Scientist: The target is a DUF5082 domain-containing protein from Rummeliibacillus, possibly a single domain of it: MSLAYYYALLREKQEQLRRLQACSNQLHLHQQEFIEYESNITQPTLSSKTWQGVLATKFDQTRHEQMLTKYRELDGQQFNSVYTVIAEKMSSLQSEISAIKEIIRSLEAARAAERAKSK

The starting minibinder is: DSKKNRKKILRFLLKKLAEVLVLLIINLNVDDDAIDAVEDFVESTAEILIDIAKDVDDDEIRKALKSFKDNDDDDSEKSPKKMAKKLEKLA

A model of the two together, with the target as the first chain:
Amino acid sequence: MSLAYYYALLREKQEQLRRLQACSNQLHLHQQEFIEYESNITQPTLSSKTWQGVLATKFDQTRHEQMLTKYRELDGQQFNSVYTVIAEKMSSLQSEISAIKEIIRSLEAARAAERAKSK
Amino acid sequence: DSKKNRKKILRFLLKKLAEVLVLLIINLNVDDDAIDAVEDFVESTAEILIDIAKDVDDDEIRKALKSFKDNDDDDSEKSPKKMAKKLEKLA
């Protein structure tokens, strides 16, 4: 409606875009911590002194491998899914920002034309 | 030794999941696709945490994590905000 309304909307959308970019950057930092922590998952402490200890160690290795598979799925697939959603939302905001800028430019041109008529 | 190491892994993952969830809630709680992506991330992470929690005999954490994976379609109790609060309490 008013020029002031669209300037406020523009600032709101620009702030949302900036926050999503910061969110993506921070998410990369968290993902890096997950990657670096992987070594604590891949290298179990194995010790066996009895037949029961050998069976427990083998069972423990199987559970460990299953857990590592899920960990790697999280790091690769699930983080990538979240990045995709962030990128899609950022693209949508960029389109909205462009549209709002077009509206502002049109309103400013109309205002300037009115002022040129009324001397 | 193995259980002790898995407790350390569990605490790390709980802390990081809580931090990631807070980050995502603040910035992605704006449409259904973003909410679905956050829920998928939580479900995948919860599978890892449940497996570890079984190994360390922590029934409180295990039961809390299973609530994230219930098949019920009453989703108001499973919001990402409630999940983040539960994870912070468990860590």
């Amino acid at each position: 409606m008013s020029l002031a309304y669209y300037y406020a909307l523009l600032r709101e959308k620009q702030e949302q875009l900036r926050r999503l970019q910061a969110c993506s950057n921070q998410l990369h930092l968290h993902q890096q911590e997950f990657i670096e922590y992987e070594s604590n998952i891949t290298q179990p402490t194995l010790s066996s002194k009895t037949w029961q200890g050998v069976l427990a160690t083998k069972f423990d290795q199987t559970r460990h491998e299953q857990m590592l598979t899920k960990y790697r799925e999280l790091d690769g697939q699930q983080f990538n899914s979240v990045y995709t959603v962030i990128a899609e939302k950022m693209s949508s905001l960029q389109s909205e920002i462009s549209a709002i800028k077009e509206i502002i430019r049109s309103l400013e041109a109309a205002r300037a034309a009115e002022r040129a008529k009324s001397k | 030794d193995s259980k002790k190491n898995r407790k350390k892994i569990l605490r790390f993952l709980l802390k990081k999941l809580a931090e990631v969830l807070v980050l995502l809630i603040i910035n992605l709680n704006v449409d259904d696709d973003a909410i679905d992506a956050v829920e998928d991330f939580v479900e995948s992470t919860a599978e890892i945490l449940i497996d570890i929690a079984k190994d360390v005999d922590d029934d409180e954490i295990r039961k809390a994590l299973k609530s994230f994976k219930d098949n019920d379609d009453d989703d108001s109790e499973k919001s990402p905000k409630k999940m983040a609060k539960k994870l912070e309490k468990l860590a």

Colleague: All structures and binding outcomes here are computational predictions, with nothing measured.

Scientist: What do L28G and V30I do in the loop after the binder's first helix?

Colleague: Predicted affinity decreases sharply, and the variant has no reliable pose. Binder Leu28 normally rests against target Ile86, while Val30 only grazes target Lys89. Glycine removes a hydrophobic side chain and may loosen the loop, though either swap could contribute.

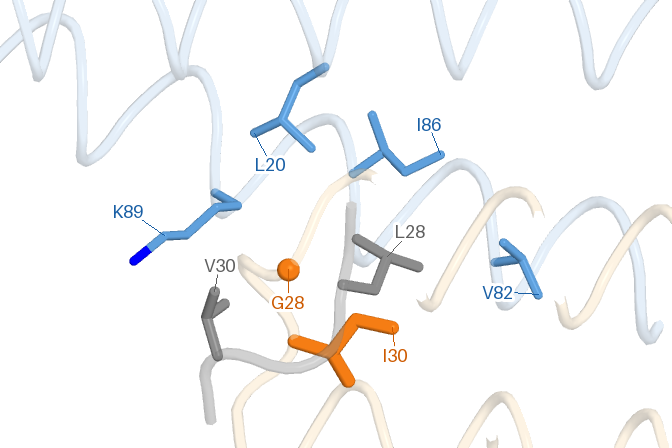
L28G and V30I, laid onto the earlier pose near target Ile86 and Lys89, with old side chains gray, new ones orange and target residues blue. Here and below, any dashes link polar atoms that lie close in one sampled model; a bond that most other predictions lack is treated as absent in the text.

Scientist: What about E19K, in the first helix?

Colleague: It is predicted to strengthen binding, so it enters the working design. Glu19 lies against target His30 but close to the similarly charged target Glu33. Lysine hardly reaches His30, so relief of that repulsion is the likely benefit. Binder Leu13 and Leu17 also gain packing, while Leu28 loses it.

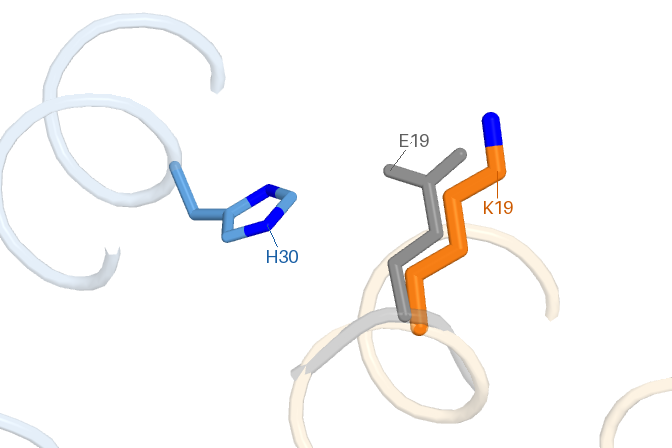
E19K beside target His30.

Scientist: And K8H in the first helix with I52R in the second?

Colleague: The modelled interface deteriorates severely, leaving no dependable placement. Binder Lys8 only brushes target Tyr37, whereas Ile52 packs against target Met67 and Lys70. Arginine may bring an unwelcome charge near target Lys70 and Arg63, but its effect isn't isolated.

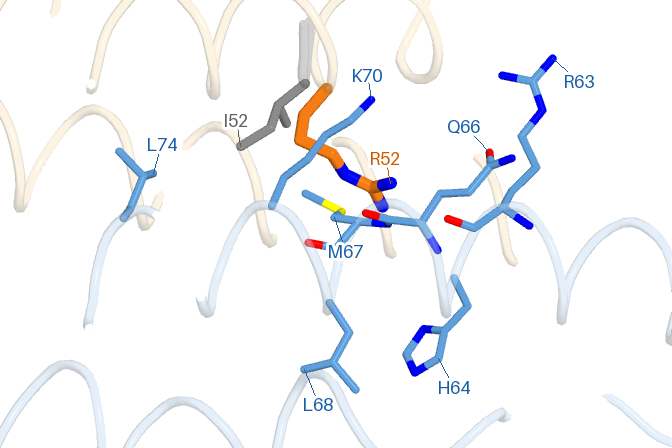
I52R, laid onto the earlier pose among target Arg63, Met67 and Lys70.

Scientist: How does F12L fare in the first helix?

Colleague: Predicted affinity decreases. Binder Phe12 nestles against target Phe34 and Tyr37, while leucine barely reaches Tyr37. The broad ring seems to cover this aromatic patch better. Binder Ser2 and Arg6 lose contacts too, and gains elsewhere apparently don't compensate.

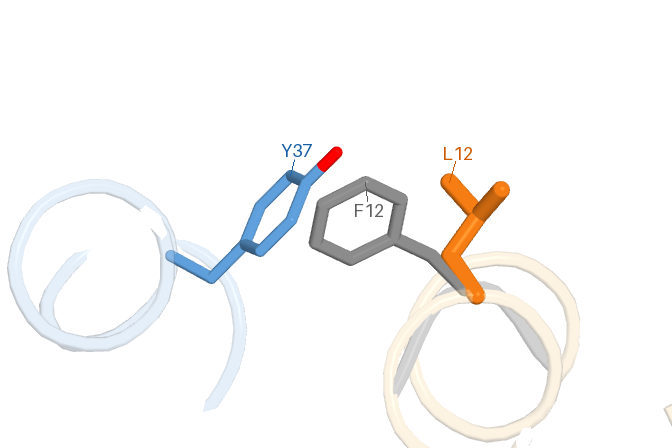
F12L beside target Tyr37, with the old binder laid onto the new pose.

Scientist: What happens with D51E in the second helix?

Colleague: It is predicted to be neutral, and the working design keeps Asp51. The aspartate lies against target Lys70, while the longer glutamate finds no steady partner. That contact seems dispensable here.

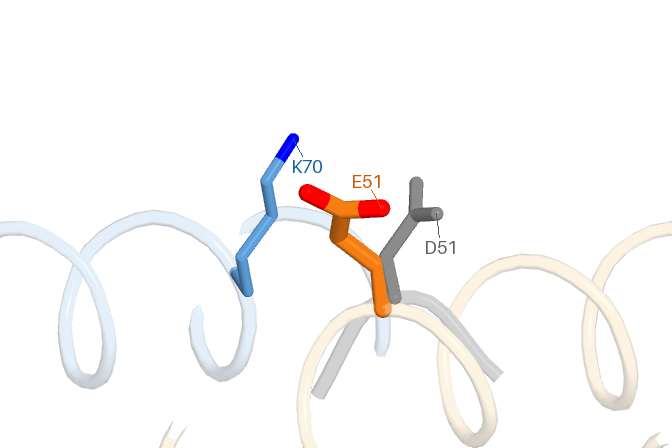
D51E near target Lys70.

Scientist: What about S2K and R6F, at the start of the first helix?

Colleague: Together they are predicted to weaken binding. Binder Lys2 replaces serine's hydrogen bond to target Asp60 with a salt bridge. Phe6 keeps arginine's packing on target Met67, but gives up its Asp60 salt bridge and its contact with Arg63. Binder Ile9, Leu13 and Ile52 also lose packing, so the cost may be spread out.

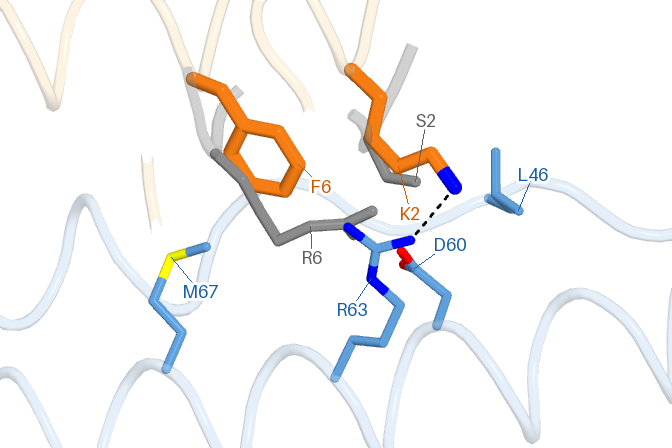
S2K and R6F near target Asp60, Arg63 and Met67.

Scientist: And D31S in the loop with F41Y in the second helix?

Colleague: The pair is predicted to be deleterious. Binder Asp31 has a salt bridge to target Lys89 that uncharged serine cannot make. Tyr41 packs against target Gln78 and Val82 just as phenylalanine does. The lost bridge is the visible change, though the added hydroxyl could carry its own cost.

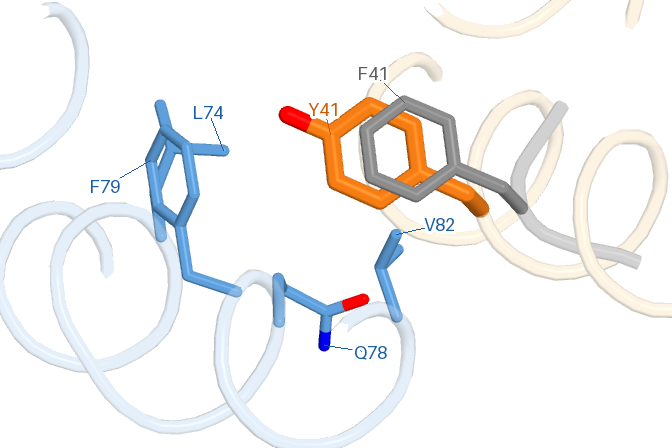
F41Y among target Leu74, Gln78, Phe79 and Val82.

Scientist: What if L13W in the first helix accompanies F41E in the second?

Colleague: Predicted affinity falls steeply, and no convincing pose emerges. Binder Leu13 fits among target Phe34, Tyr71 and Leu74, where tryptophan may be too bulky. Glutamate replaces the ring that meets target Gln78 and Val82 with a charge. Either could disrupt the hydrophobic centre.

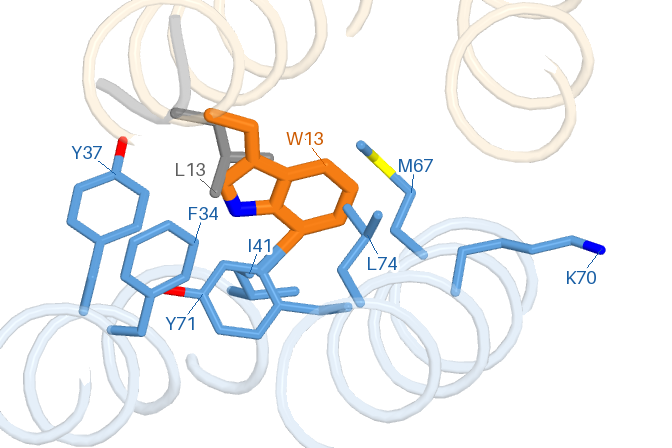
L13W among target Phe34, Tyr71 and Leu74.

Scientist: How about N5Q in the first helix and A37L in the second?

Colleague: They are predicted to weaken binding greatly. Binder Asn5 scarcely meets target Asn40, whereas glutamine hydrogen-bonds to its backbone. Leu37 extends alanine's contact with target Val85 to Val82, and binder Arg6 loses its packing on target Arg63. Those contacts don't explain so large a drop, though crowding by leucine is conceivable.

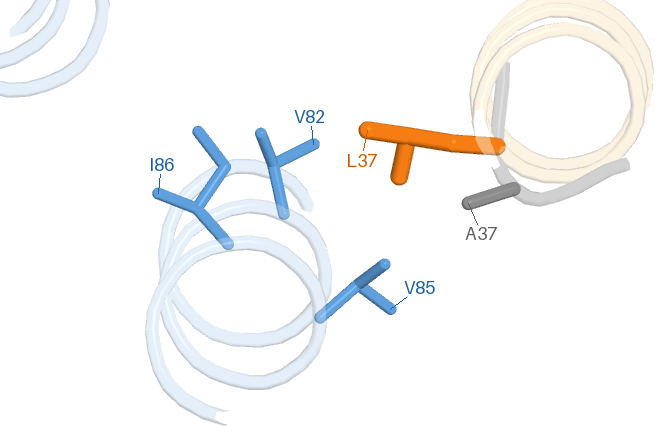
A37L beside target Val82, Val85 and Ile86.

Scientist: What do N5H and D55E do, in the first and second helices?

Colleague: The modelled interface improves, and both join the working design. Binder His5 turns a glancing contact with target Asn40 into packing and a backbone hydrogen bond. Glu55 trades aspartate's salt bridge to target Lys70 for a salt bridge and hydrogen bond with Arg63, and also rests on Gln66. The extra reach plausibly helps, but credit can't be divided.

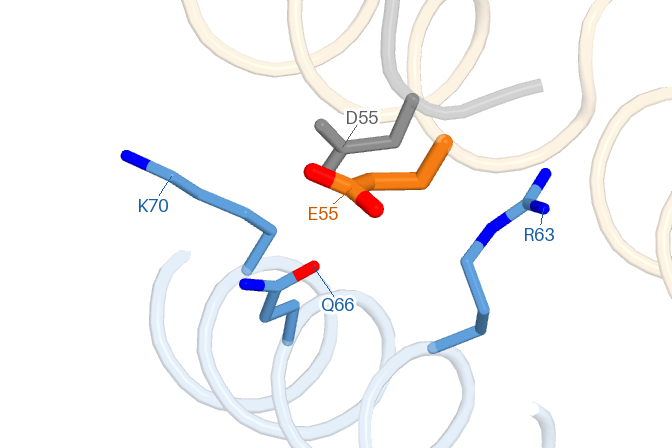
D55E among target Arg63, Gln66 and Lys70.

Scientist: And L17W in the first helix with A34V in the second?

Colleague: Predicted affinity decreases. Binder Leu17 packs against target Phe34 and Leu74, yet the larger tryptophan only skims Phe34, suggesting a poor fit. Position 34 goes from grazing target Val85 to packing on Lys89. Binder Leu24 also loses target Val82.

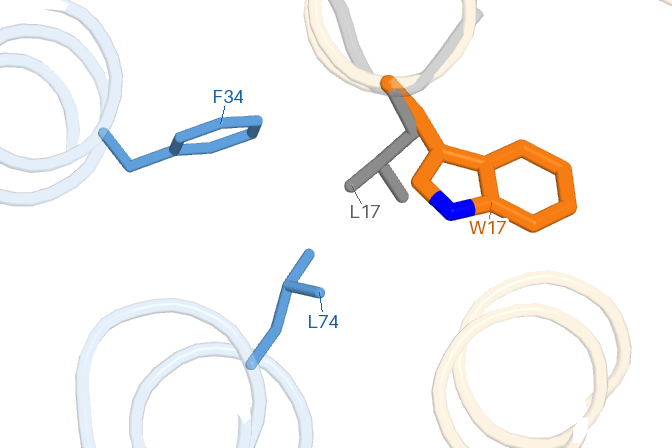
L17W near target Phe34 and Leu74.

Scientist: What about V20T and L24P, both in the first helix?

Colleague: The combination is predicted to be strongly deleterious, with no trustworthy pose. Binder Val20 ordinarily meets target His30 and Phe79, and Leu24 meets Leu27 and Val82. Threonine is about valine's size, while proline lacks the backbone NH that a helix needs, making it the likelier cause.

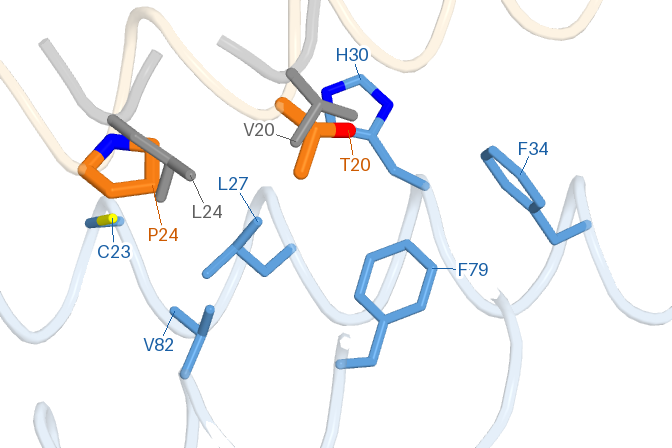
V20T and L24P, laid onto the earlier pose near target Leu27, His30, Phe79 and Val82.

Scientist: How do T45A and E47S fare in the second helix?

Colleague: Predicted affinity increases, and the working design takes both. Binder Thr45 only brushes target Leu74 and Gln78, and alanine still brushes Leu74. Glu47 has no steady partner, but serine hydrogen-bonds to target Lys70. Binder Phe41 gains contacts with target Gln78 and Phe79, so smaller side chains may let the helix settle better. That apparently outweighs the lost links to target Asp60.

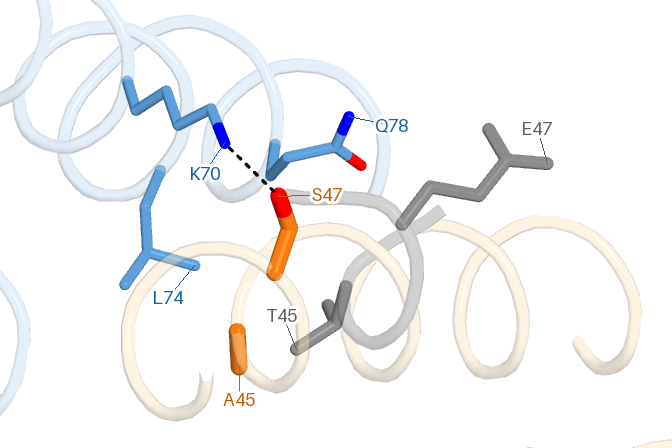
T45A and E47S near target Lys70, Leu74 and Gln78.

Scientist: What about H5F in the first helix with S47N in the second?

Colleague: Predicted affinity is essentially unchanged, so neither is kept. Binder His5 hydrogen-bonds to the backbone of target Asn40 and Gln43 and rests on Pro44, while phenylalanine simply packs against these residues. Asn47 loses serine's bond to target Lys70. Added packing may offset the missing hydrogen bonds.

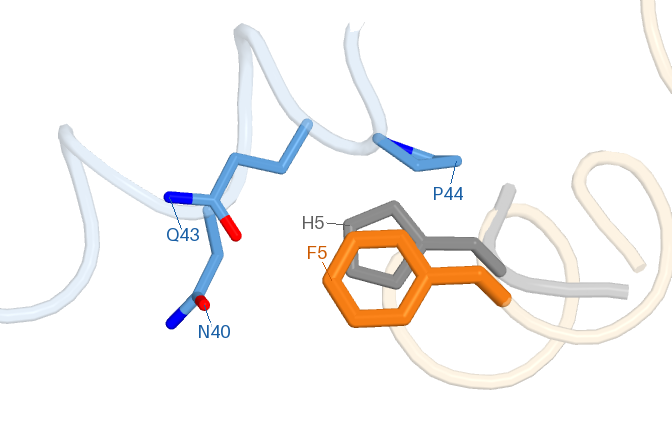
H5F beside target Asn40, Gln43 and Pro44.

Scientist: And R6W with V20T, in the first helix?

Colleague: These are predicted to strengthen binding, and both enter the working design. Binder Arg6 hydrogen-bonds to target Ile41's backbone but sits near the positive Arg63. Tryptophan removes that repulsion and packs against Ile41, His64 and Met67. Position 20 exchanges packing on target His30 and Phe34 for a hydrogen bond to His30 and packing on Phe79.

Either swap may help. Threonine's presence here further implicates proline in the earlier pairing. Phe6 fared differently, but it is smaller, came with S2K and replaced an arginine still bridged to target Asp60.

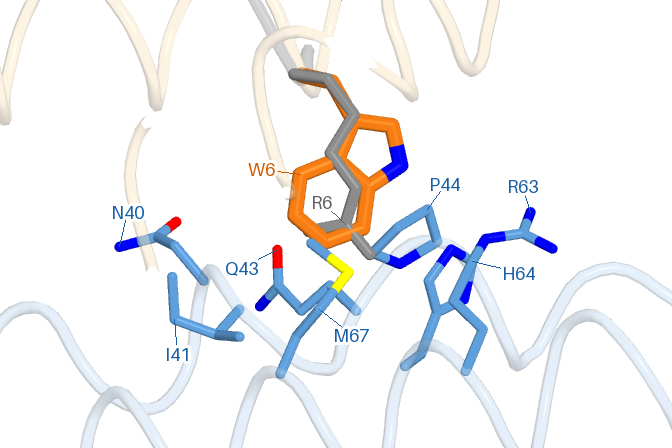
R6W among target Ile41, Arg63, His64 and Met67.

Scientist: What do L24M in the first helix and I52V in the second do?

Colleague: They are predicted to be neutral, and the working design stays as it is. Binder Met24 preserves leucine's packing on target Leu27 and Val82. The shorter Val52 retains little of isoleucine's contact with target Met67, while binder Ile48 shifts from Met67 toward Lys70 and Leu74. These modest hydrophobic changes seem tolerated together.

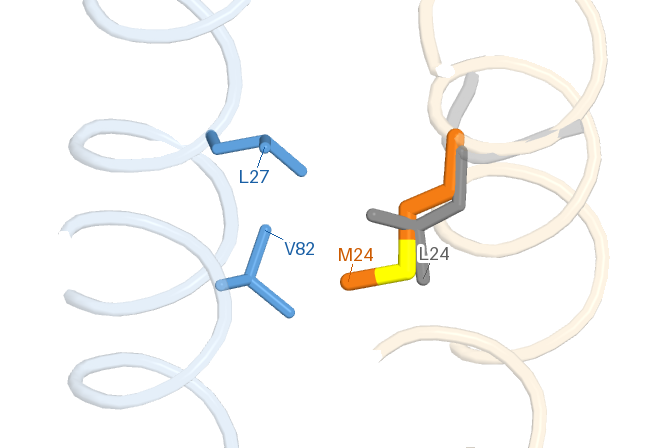
L24M beside target Leu27 and Val82.

Scientist: And K19N in the first helix with I48N in the second?

Colleague: The modelled interface deteriorates drastically, with no credible pose. Binder Lys19 only grazes target His30, but Ile48 packs against target Met67 and Tyr71. A polar amide in that hydrophobic spot is the more plausible problem, though the swaps aren't separated.

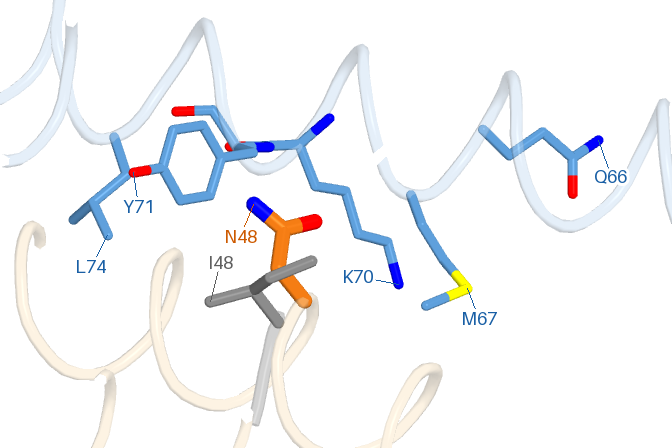
I48N, laid onto the earlier pose among target Met67, Lys70, Tyr71 and Leu74.

Scientist: Which design comes out best overall?

Colleague: The one carrying N5H, R6W, E19K, V20T, T45A, E47S and D55E. Its interface is confidently modelled, and it is predicted to bind far better than the start: DSKKHWKKILRFLLKKLAKTLVLLIINLNVDDDAIDAVEDFVESAASILIDIAKEVDDDEIRKALKSFKDNDDDDSEKSPKKMAKKLEKLA

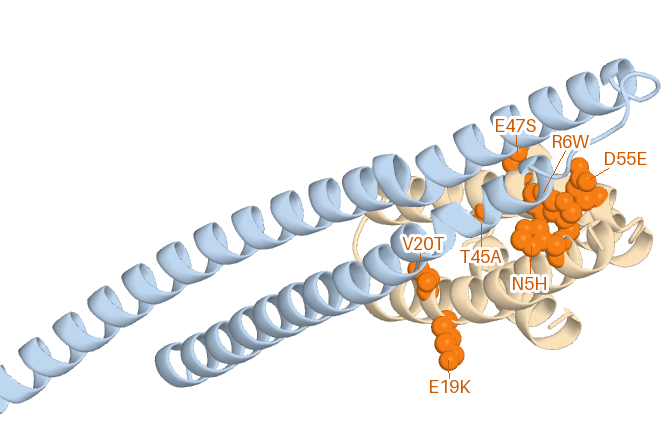
The final complex, with the target pale blue, the binder pale orange and side chains that differ from the start as orange spheres.

Scientist: So what does this target want from a binder?

Colleague: The predictions favor two helices presenting a well-fitted hydrophobic face. On the first, binder Ile9 and an aromatic Phe12 cover target Tyr37, and leucines at 13, 17, 23 and 24 cover target Phe34, Tyr71, Leu74, Leu27 and Val82. Leu28 in the loop meets target Ile86. On the second, a small Ala37 faces target Val85, Phe41 meets Leu74, Gln78 and Phe79, and Ile48 and Ile52 meet Met67.

Around that face, they favor a ring at binder position 5 near target Asn40, tryptophan at 6 against Ile41 and Met67, threonine at 20 for His30, and small residues at 45 and 47. Charges should complement the target, as binder Lys16 does with Glu33, Asp51 with Lys70 and Glu55 with Arg63.

The clearest things to avoid, each shown by a lone swap, are glutamate at binder position 19 near target Glu33 and shrinking Phe12 to leucine. Paired swaps also argue, less directly, against extra bulk at 13, 17 and 37, polar or charged residues at 41, 48 and 52, proline at 24, glycine at 28 and losing the acid at 31.